Engineer: The target is a LuxR C-terminal-related transcriptional regulator from Runella, possibly only one domain of it. Proteins of this family typically bind DNA.
Target sequence: MSLIISQKLLALGAQHPAGKPELIQSLAMLTKQEIIVLIHLADDLTAAEIAKAMRIKPKSVANYKDRIADKLYLGGCRALRRFAIQQQEFLHLLKKEMIK
The binder is an 84-residue minibinder.
Starting binder sequence: MDERERLFALIVQQQIDYIRRNVPSREDREAGSAAIENMAASFRRGEPPDEEEAARELRRHGYSGPVVRQVLIFLSLLRKILQD

Backbone model:
């Protein structure tokens, strides 16, 4: 019980009253691959560019973006891209650690 | 300052800020900040506890549920991005 914090509690921590999720709580809900997609969105890469960088199909990028937006309670890909760009400074530091 | 330490310091600070905004009791906020700093020190030594051990230790010290949850979120994230 103690190891696994419920997804509901993590989701509550990720949501802010102003509708802006907290970055750290958000990252805790994502898989490593989902974080990498978020990092590339912060670089304003297109789906095709992300697919090339990760060596996956563009359809797979679309699926990742949908899952991330759902996990973060964001209303779509535009909101997700804006969120990523707003967190750009932090995500660039994370990029250097995770995508060497 | 190396970029890994800068990333680590930013994560620590954001977790402390989160506790400050979301934990109403001053005593719990101070306890939570101390717990985050202790966990960070364990990471810097290369000796982070596993999540189950961390949860037991935090509850044994009498930290409140919100503090325990936040420290475990911190541990989980650090393992994901810094280790594997």
């Amino acid at each position: 019980m103690s190891l696994i914090i419920s997804q509901k509690l993590l989701a509550l921590g990720a949501q802010h009253p102003a509708g802006k999720p907290e970055l750290i709580q958000s990252l805790a809900m994502l898989t490593k691959q989902e974080i990498i997609v978020l990092i590339h969105l912060a670089d304003d890469l297109t789906a095709a560019e992300i697919a090339k960088a990760m060596r996956i199909k563009p359809k797979s990028v679309a699926n990742y973006k949908d899952r991330i937006a759902d996990k973060l309670y964001l209303g779509g890909c535009r909101a997700l891209r804006r969120f990523a760009i707003q967190q750009q400074e932090f995500l660039h530091l994370l990029k250097k650690e995770m995508i060497k | 300052m190396d970029e890994r330490e800068r990333l680590f310091a930013l994560i620590v600070q954001q977790q402390i800020d989160y506790i400050r905004r979301n934990v109403p009791s001053r005593e719990d906020r101070e306890a939570g900040s101390a717990a985050i700093e202790n966990m960070a020190a364990s990471f810097r030594r290369g000796e982070p506890p596993d999540e189950e051990e961390a949860a037991r230790e935090l509850r044994r010290h009498g930290y409140s549920g919100p503090v325990v949850r936040q420290v475990l979120i911190f541990l989980s994230l650090l393992r994901k991005i810094l280790q594997d």
Where does it sit?

Analyst: On a groove lined by two stretches of target helix, roughly Pro21 to Ile35 and Phe90 to Met98, plus nearby loop residues. The groove has a greasy floor, including the target's Ile24, Leu27, Phe90, Leu93 and Leu94, and a charged rim with Glu22, Lys32, Lys96 and Glu97. The binder covers it with its helices 1 and 4. Every structure and every outcome discussed here is computed; none is measured.

Engineer: Trial 1 makes two replacements in helix 1: arginine 4 to alanine and glutamine 14 to phenylalanine. What happens?

Analyst: The variant scores far above the starting design and becomes the incumbent. Arg4 had a salt bridge with the target's Glu97, and Ala4 hardly reaches it. Gln14 touched only the target's Ile24, whereas Phe14 covers Lys20, Ile24 and Phe90. A plausible reason is that the larger, nonpolar ring suits this greasy patch well enough to outweigh the lost charge pair, but the trial doesn't separate the two replacements.

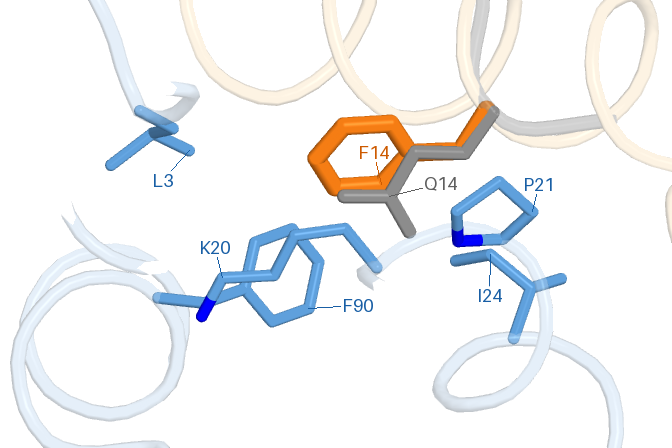
Close-up of glutamine 14 to phenylalanine, with the old side chain gray, the new one orange, and the target's Leu3, Lys20, Pro21, Ile24 and Phe90 blue. Only one of the repeated predictions is pictured each time, with dashes for its possible hydrogen bonds; the text follows the consensus of the predictions, so the two can differ.

Engineer: Trial 2 turns to helix 4: lysine 80 to arginine with isoleucine 81 to methionine.

Analyst: It ranks far lower, so the incumbent stays. Lys80's side chain hydrogen-bonds to the target's backbone at Leu27, Ala28 and Leu30, while Ile81 rests against Leu94 and Met98. The variant has no placement reliable enough to read new contacts from. Arginine keeps the positive charge, so charge alone evidently doesn't rescue the pair; perhaps its bulkier head fits less well among those backbone groups.

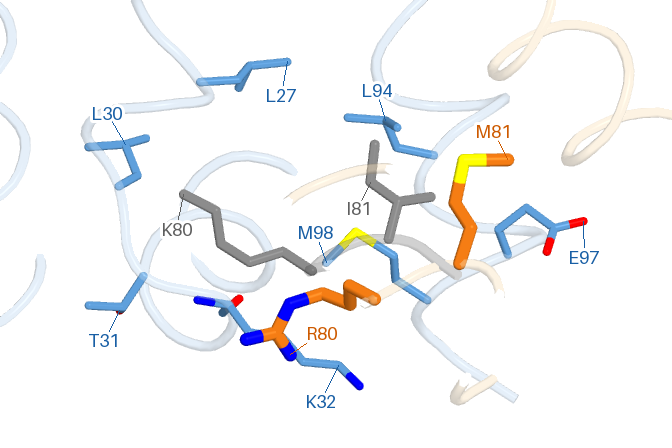
Close-up of lysine 80 to arginine and isoleucine 81 to methionine, with the target's Leu27, Leu30, Thr31, Lys32, Leu94, Glu97 and Met98.

Engineer: Trial 3 pairs leucine 10 to phenylalanine in helix 1 with leucine 77 to isoleucine in helix 4.

Analyst: The result is far inferior by the score, and neither replacement is kept. Leu10 only grazes the target's Leu93; Phe10 reaches Ile24 and Phe90. Ile77 keeps Leu77's contacts with Ile24 and Leu27 and adds Ala28. Yet the binder shifts, Phe14 loses Phe90, and Ile11 loses Ile24. Possibly the bulkier Phe10 competes for space that Phe14 was using. More contact at one position is not a gain if its neighbors pay for it.

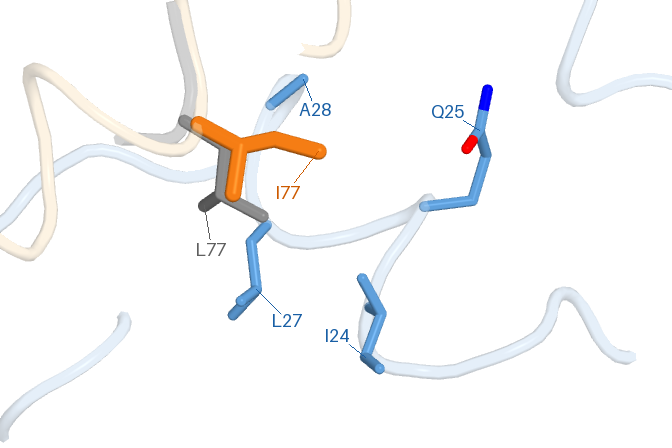
Close-up of leucine 77 to isoleucine, with the target's Ile24, Gln25, Leu27 and Ala28.

Engineer: Trial 4 changes leucine 7 to valine and leucine 10 to tyrosine, both in helix 1.

Analyst: This is a far poorer predicted binder, and the incumbent holds. Leu7 is a central contact, touching the target's Phe90, Leu93, Leu94 and Glu97. Valine is shorter and may fill that pocket less completely, but the variant's position is too uncertain to show it, and Tyr10 could equally be at fault.

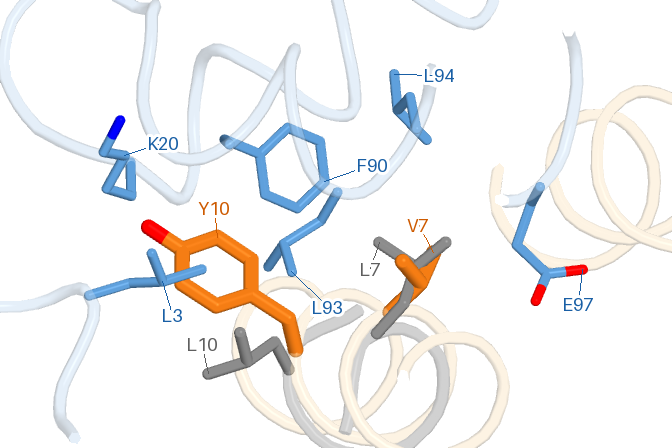
Close-up of leucine 7 to valine and leucine 10 to tyrosine, with the target's Leu3, Lys20, Phe90, Leu93, Leu94 and Glu97.

Engineer: Trial 5 tries leucine 7 to isoleucine, together with isoleucine 73 to phenylalanine in helix 4.

Analyst: The modelled interaction gets much weaker, so both are dropped. Isoleucine is as greasy as leucine but branches differently, so shape may matter at position 7. Ile73 lies against the target's Gln25, and a large ring there may be hard to accommodate. The model commits to no clear arrangement, leaving the blame undivided.

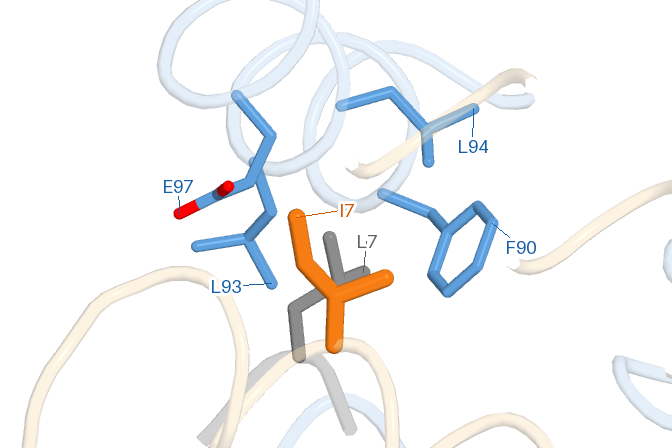
Close-up of leucine 7 to isoleucine, with the target's Phe90, Leu93, Leu94 and Glu97.

Engineer: Trial 6 replaces alanine 4 with tyrosine and tyrosine 18 with isoleucine, towards opposite ends of helix 1.

Analyst: It scores below the incumbent, plainly though not drastically, and is set aside. Tyr4 does gain contact with the target's Glu97. Ile18 keeps Pro21 and Gln25 but loses Glu22, and the binder's neighboring Gln15 loses its hydrogen bond to Gln25. The smaller, wholly nonpolar Ile18 probably suits this mixed, partly polar edge less well than tyrosine.

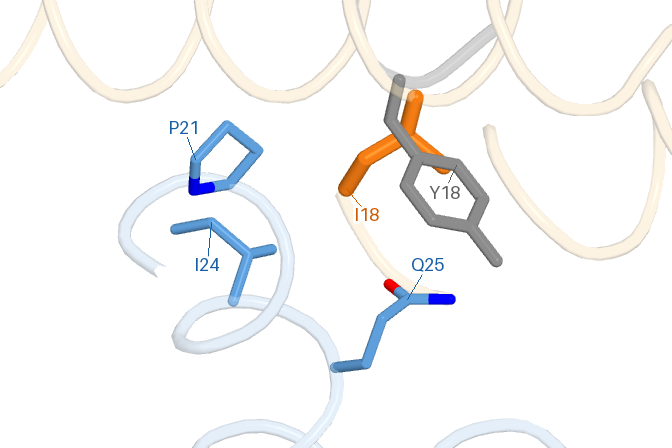
Close-up of tyrosine 18 to isoleucine, with the target's Pro21, Ile24 and Gln25.

Engineer: Trial 7 combines leucine 7 to isoleucine with lysine 80 to leucine.

Analyst: Far inferior by the score; the incumbent is unchanged. Leucine at 80 cannot make the side-chain hydrogen bonds that Lys80 gives the target's backbone at Leu27, Ala28 and Leu30. That loss is a likely contributor, but Ile7 is present too, and the predicted placement is untrustworthy.

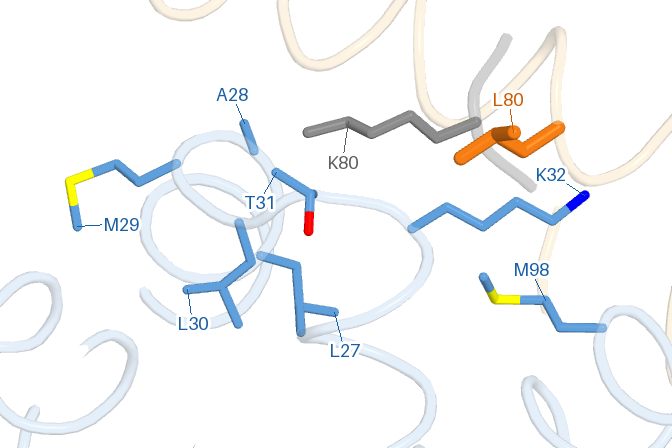
Close-up of lysine 80 to leucine, with the target's Leu27, Ala28, Met29, Leu30, Thr31, Lys32 and Met98.

Engineer: Trial 8 changes glutamate 3 to arginine, near the start of helix 1, and glutamine 83 to glutamate, in the closing loop.

Analyst: The variant ranks far below the incumbent and is not carried forward. Glu3 sits against the target's Lys96, so arginine puts two positive charges near each other, a likely source of repulsion. Gln83 bonds to Lys32 through its own backbone, so its side chain's role is unclear. No dependable new contacts can be listed.

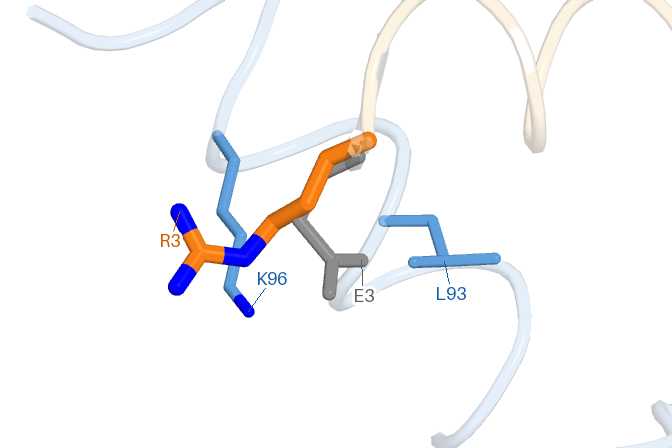
Close-up of glutamate 3 to arginine, with the target's Leu93 and Lys96.

Engineer: Trial 9 makes four replacements: leucine 10 to phenylalanine, phenylalanine 14 to isoleucine, glutamine 70 to asparagine and isoleucine 73 to asparagine.

Analyst: A far poorer predicted binder, so all four are discarded. Ile14 gives up the aromatic ring that covers the target's Lys20, Ile24 and Phe90. Asn70 is shorter than the glutamine that hydrogen-bonds to Gln25, and Asn73 swaps a greasy side chain for a polar one. Any of these could hurt, and with no settled pose they can't be ranked.

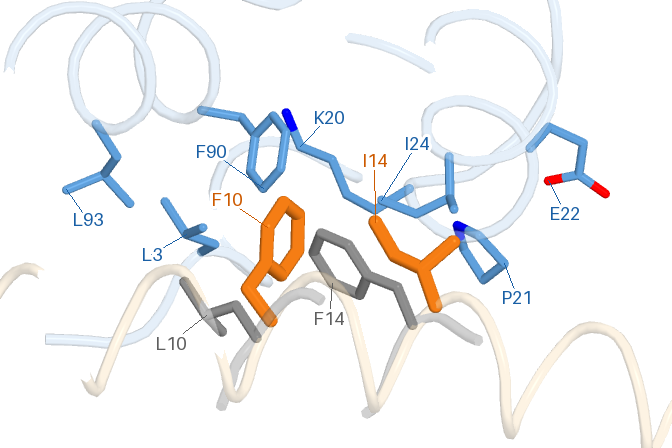
Close-up of phenylalanine 14 to isoleucine and leucine 10 to phenylalanine, with the target's Leu3, Lys20, Pro21, Glu22, Ile24, Phe90 and Leu93.

Engineer: Trial 10 uses larger aromatics in helix 1: leucine 7 to tyrosine and tyrosine 18 to tryptophan.

Analyst: The score falls far below the incumbent's, which remains in place. Tyr7 would bring a bulky ring and a polar hydroxyl to the greasy spot where Leu7 meets the target's Phe90, Leu93 and Leu94, which may be too much to fit. Trp18 may also be oversized, but the model gives no firm view of either.

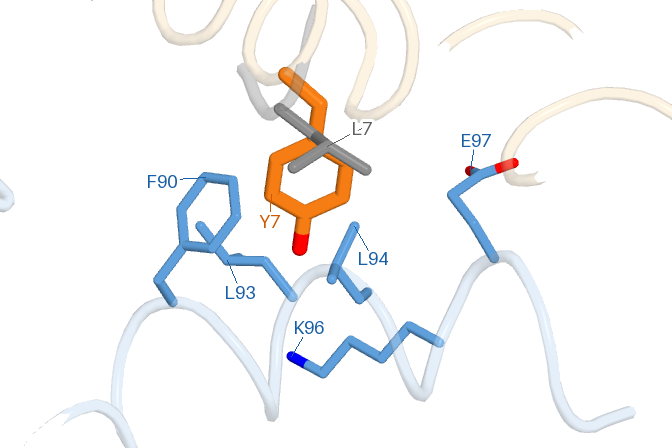
Close-up of leucine 7 to tyrosine, with the target's Phe90, Leu93, Leu94, Lys96 and Glu97.

Engineer: Trial 11 goes smaller: leucine 10 to alanine and phenylalanine 14 to leucine.

Analyst: Again far inferior by the score, and neither stays. Here the contacts are readable: Leu14 still meets the target's Ile24 and Phe90 but drops Lys20, and Ala10 touches Phe90. The binder shifts, and Lys80 loses Thr31. Losing Phe14's bulk is a reasonable suspect, though these modest contact changes hardly account for so large a drop.

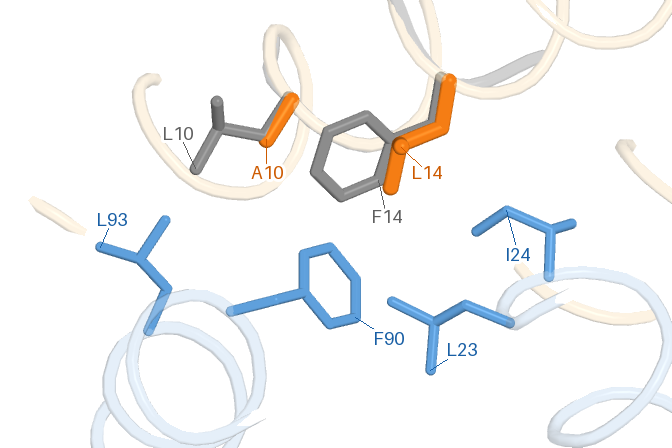
Close-up of phenylalanine 14 to leucine and leucine 10 to alanine, with the target's Leu23, Ile24, Phe90 and Leu93.

Engineer: Trial 12 takes isoleucine 81 to valine and glutamine 83 to tyrosine.

Analyst: The modelled interaction is much weaker, and the incumbent stands. Val81 is a slight trim of a side chain resting on the target's Leu94 and Met98. Tyr83 is a bigger change, at a residue whose backbone bonds to Lys32. The pair can't be untangled here, because the predicted pose is unreliable.

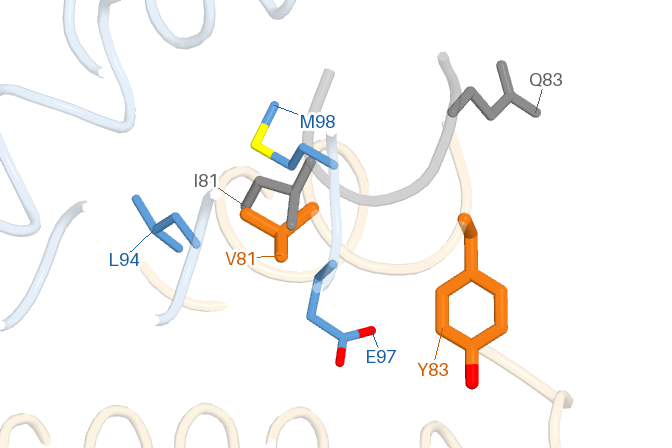
Close-up of isoleucine 81 to valine and glutamine 83 to tyrosine, with the target's Leu94, Glu97 and Met98.

Engineer: Trial 13 replaces glutamate 3 with glycine, tyrosine 18 with alanine, arginine 21 with glutamine and isoleucine 73 with glutamate.

Analyst: It ranks far lower, and none is retained. Gly3 removes the negative charge facing the target's Lys96, and Ala18 removes most of the side chain that covers Pro21, Glu22 and Gln25. Glu73 puts a charge where a greasy residue sat. The likely common thread is lost contact, but no single culprit emerges.

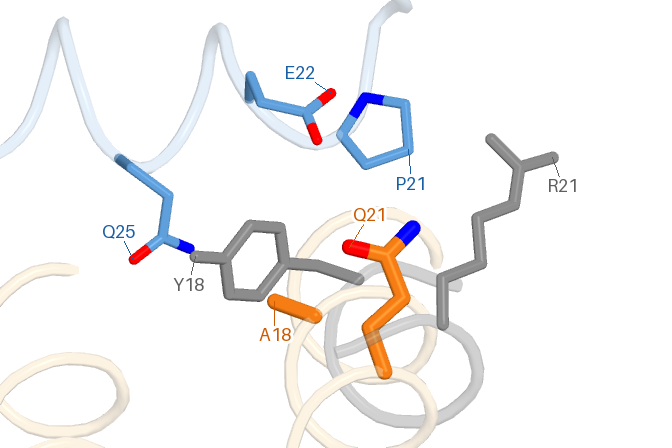
Close-up of tyrosine 18 to alanine and arginine 21 to glutamine, with the target's Pro21, Glu22 and Gln25.

Engineer: Trial 14 sets phenylalanine 14 to tryptophan, glutamine 15 to lysine, serine 76 to aspartate and leucine 82 to asparagine.

Analyst: Far below the incumbent by the score, so it is rejected. Trp14 is still aromatic but larger, so it may overfill the space. Lys15 replaces the glutamine that hydrogen-bonds to the target's Gln25, and Ser76 and Leu82 only brush the target to begin with. With four replacements and no credible pose, the cause stays open.

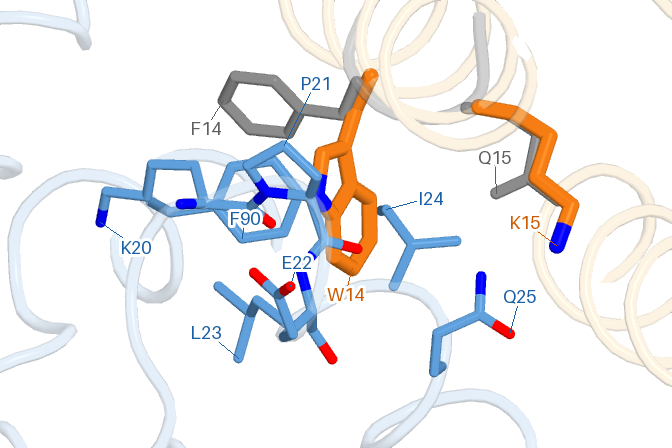
Close-up of phenylalanine 14 to tryptophan and glutamine 15 to lysine, with the target's Lys20, Pro21, Glu22, Leu23, Ile24, Gln25 and Phe90.

Engineer: Trial 15 brings back isoleucine 81 to valine, now with leucine 82 to phenylalanine, asparagine 38 to aspartate and aspartate 50 to threonine.

Analyst: This is a better predicted binder, and all four replacements enter the new incumbent. Val81 keeps the target's Leu94 and Met98 and adds Glu97; Phe82 now lies firmly against Glu97, which Leu82 barely met. The larger ring probably helps by covering more surface. Residues 38 and 50 have no steady target contact, so any effect of theirs is unexplained. Since Val81 is tolerated here, Tyr83 becomes the likelier problem in trial 12.

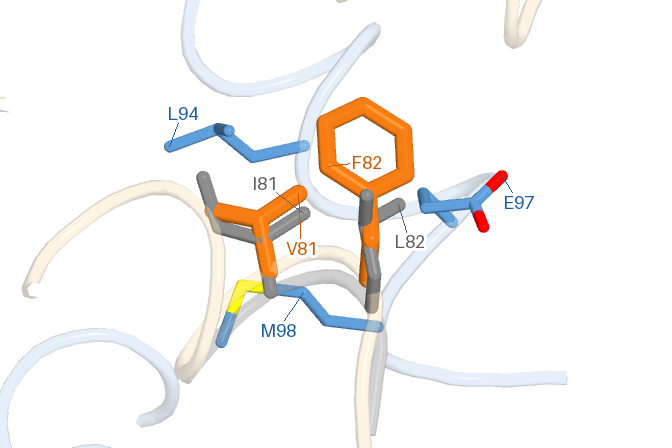
Close-up of isoleucine 81 to valine and leucine 82 to phenylalanine, with the target's Leu94, Glu97 and Met98.

Engineer: Trial 16 tests isoleucine 11 to leucine, phenylalanine 14 to alanine, aspartate 17 to glutamate and valine 81 back to isoleucine.

Analyst: It scores plainly below the new incumbent, which is kept. Residues 11, 17 and 81 hold the same target contacts as before. Ala14 keeps only Lys20 and Ile24, where Phe14 also reached Gly19, Pro21 and Phe90, and the binder shifts. The lost ring is the most visible deficit, though not a proven cause.

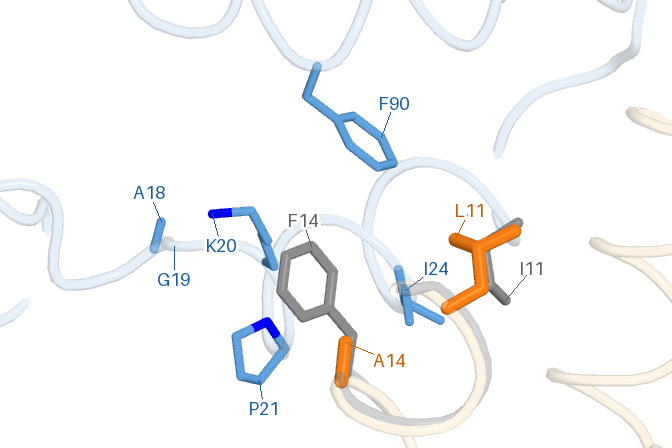
Close-up of phenylalanine 14 to alanine and isoleucine 11 to leucine, with the target's Ala18, Gly19, Lys20, Pro21, Ile24 and Phe90.

Engineer: Trial 17 makes isoleucine 11 a methionine and isoleucine 36 a valine.

Analyst: The variant is superior by the score and takes over as the incumbent with both replacements. Met11 touches the same target residues as Ile11, namely Ile24 and Phe90. Val36, in helix 2, has no steady target contact. Leu77 gains Ala28 while Ile73 loses it. These contacts don't explain the improvement; methionine's flexibility may help it settle, but that is a guess.

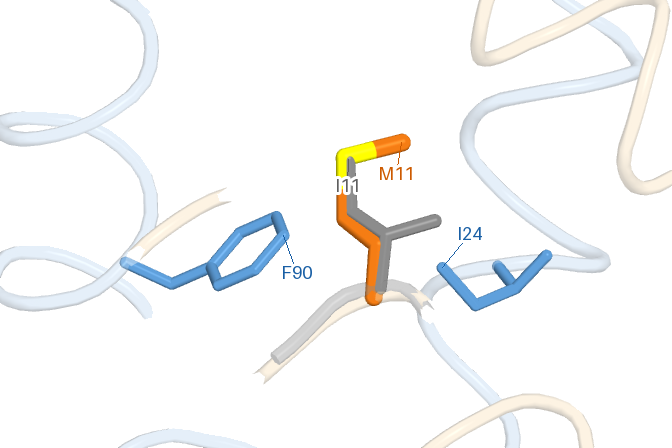
Close-up of isoleucine 11 to methionine, with the target's Ile24 and Phe90.

Engineer: So which design ends up on top?

Analyst: The trial 17 variant, which scores far above the starting design and has a confidently predicted interface.
Final binder sequence: MDEAERLFALMVQFQIDYIRRNVPSREDREAGSAAVEDMAASFRRGEPPTEEEAARELRRHGYSGPVVRQVLIFLSLLRKVFQD

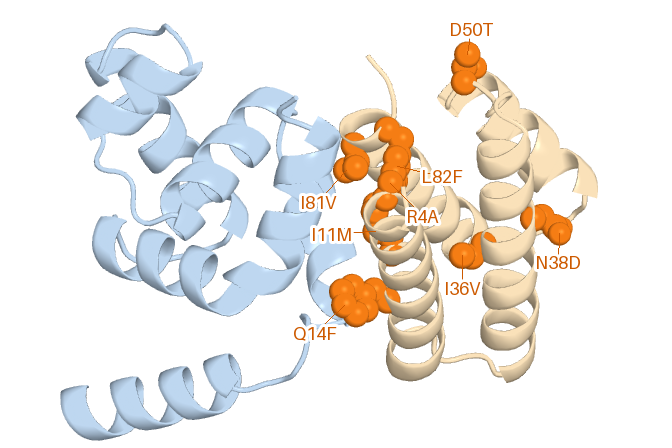
The whole final complex, with the target pale blue, the binder pale orange, and the side chains that differ from the start shown as orange spheres.

Engineer: What does this target want from a binder?

Analyst: The predictions favor a greasy core with a few well-placed polar contacts around it. In helix 1, leucine at 7 faces the target's Phe90, Leu93 and Leu94; valine, isoleucine and tyrosine all appear only in losing combinations. Phenylalanine at 14 is favored over every alternative tried, whether smaller or larger, though always alongside other replacements. Methionine at 11 does well against Ile24 and Phe90. Leucine at 10 is best left alone.

In helix 4, Leu77 and Val81 supply nonpolar contact, and Phe82 covers Glu97. Lysine at 80 looks valuable for its hydrogen bonds to the target's backbone; neither arginine nor leucine replaces it successfully.

Around the edge, the predictions favor keeping Glu3 opposite Lys96, Tyr18 over Pro21, Glu22 and Gln25, and Gln15 and Gln70 for their hydrogen bonds to Gln25. Avoid a positive charge at 3, and be wary of polar or bulky replacements at 73. Not every charge pair is worth saving, however: the design improves even as Arg4's link to Glu97 disappears. Because replacements were always combined, these are leads to test singly, not settled rules.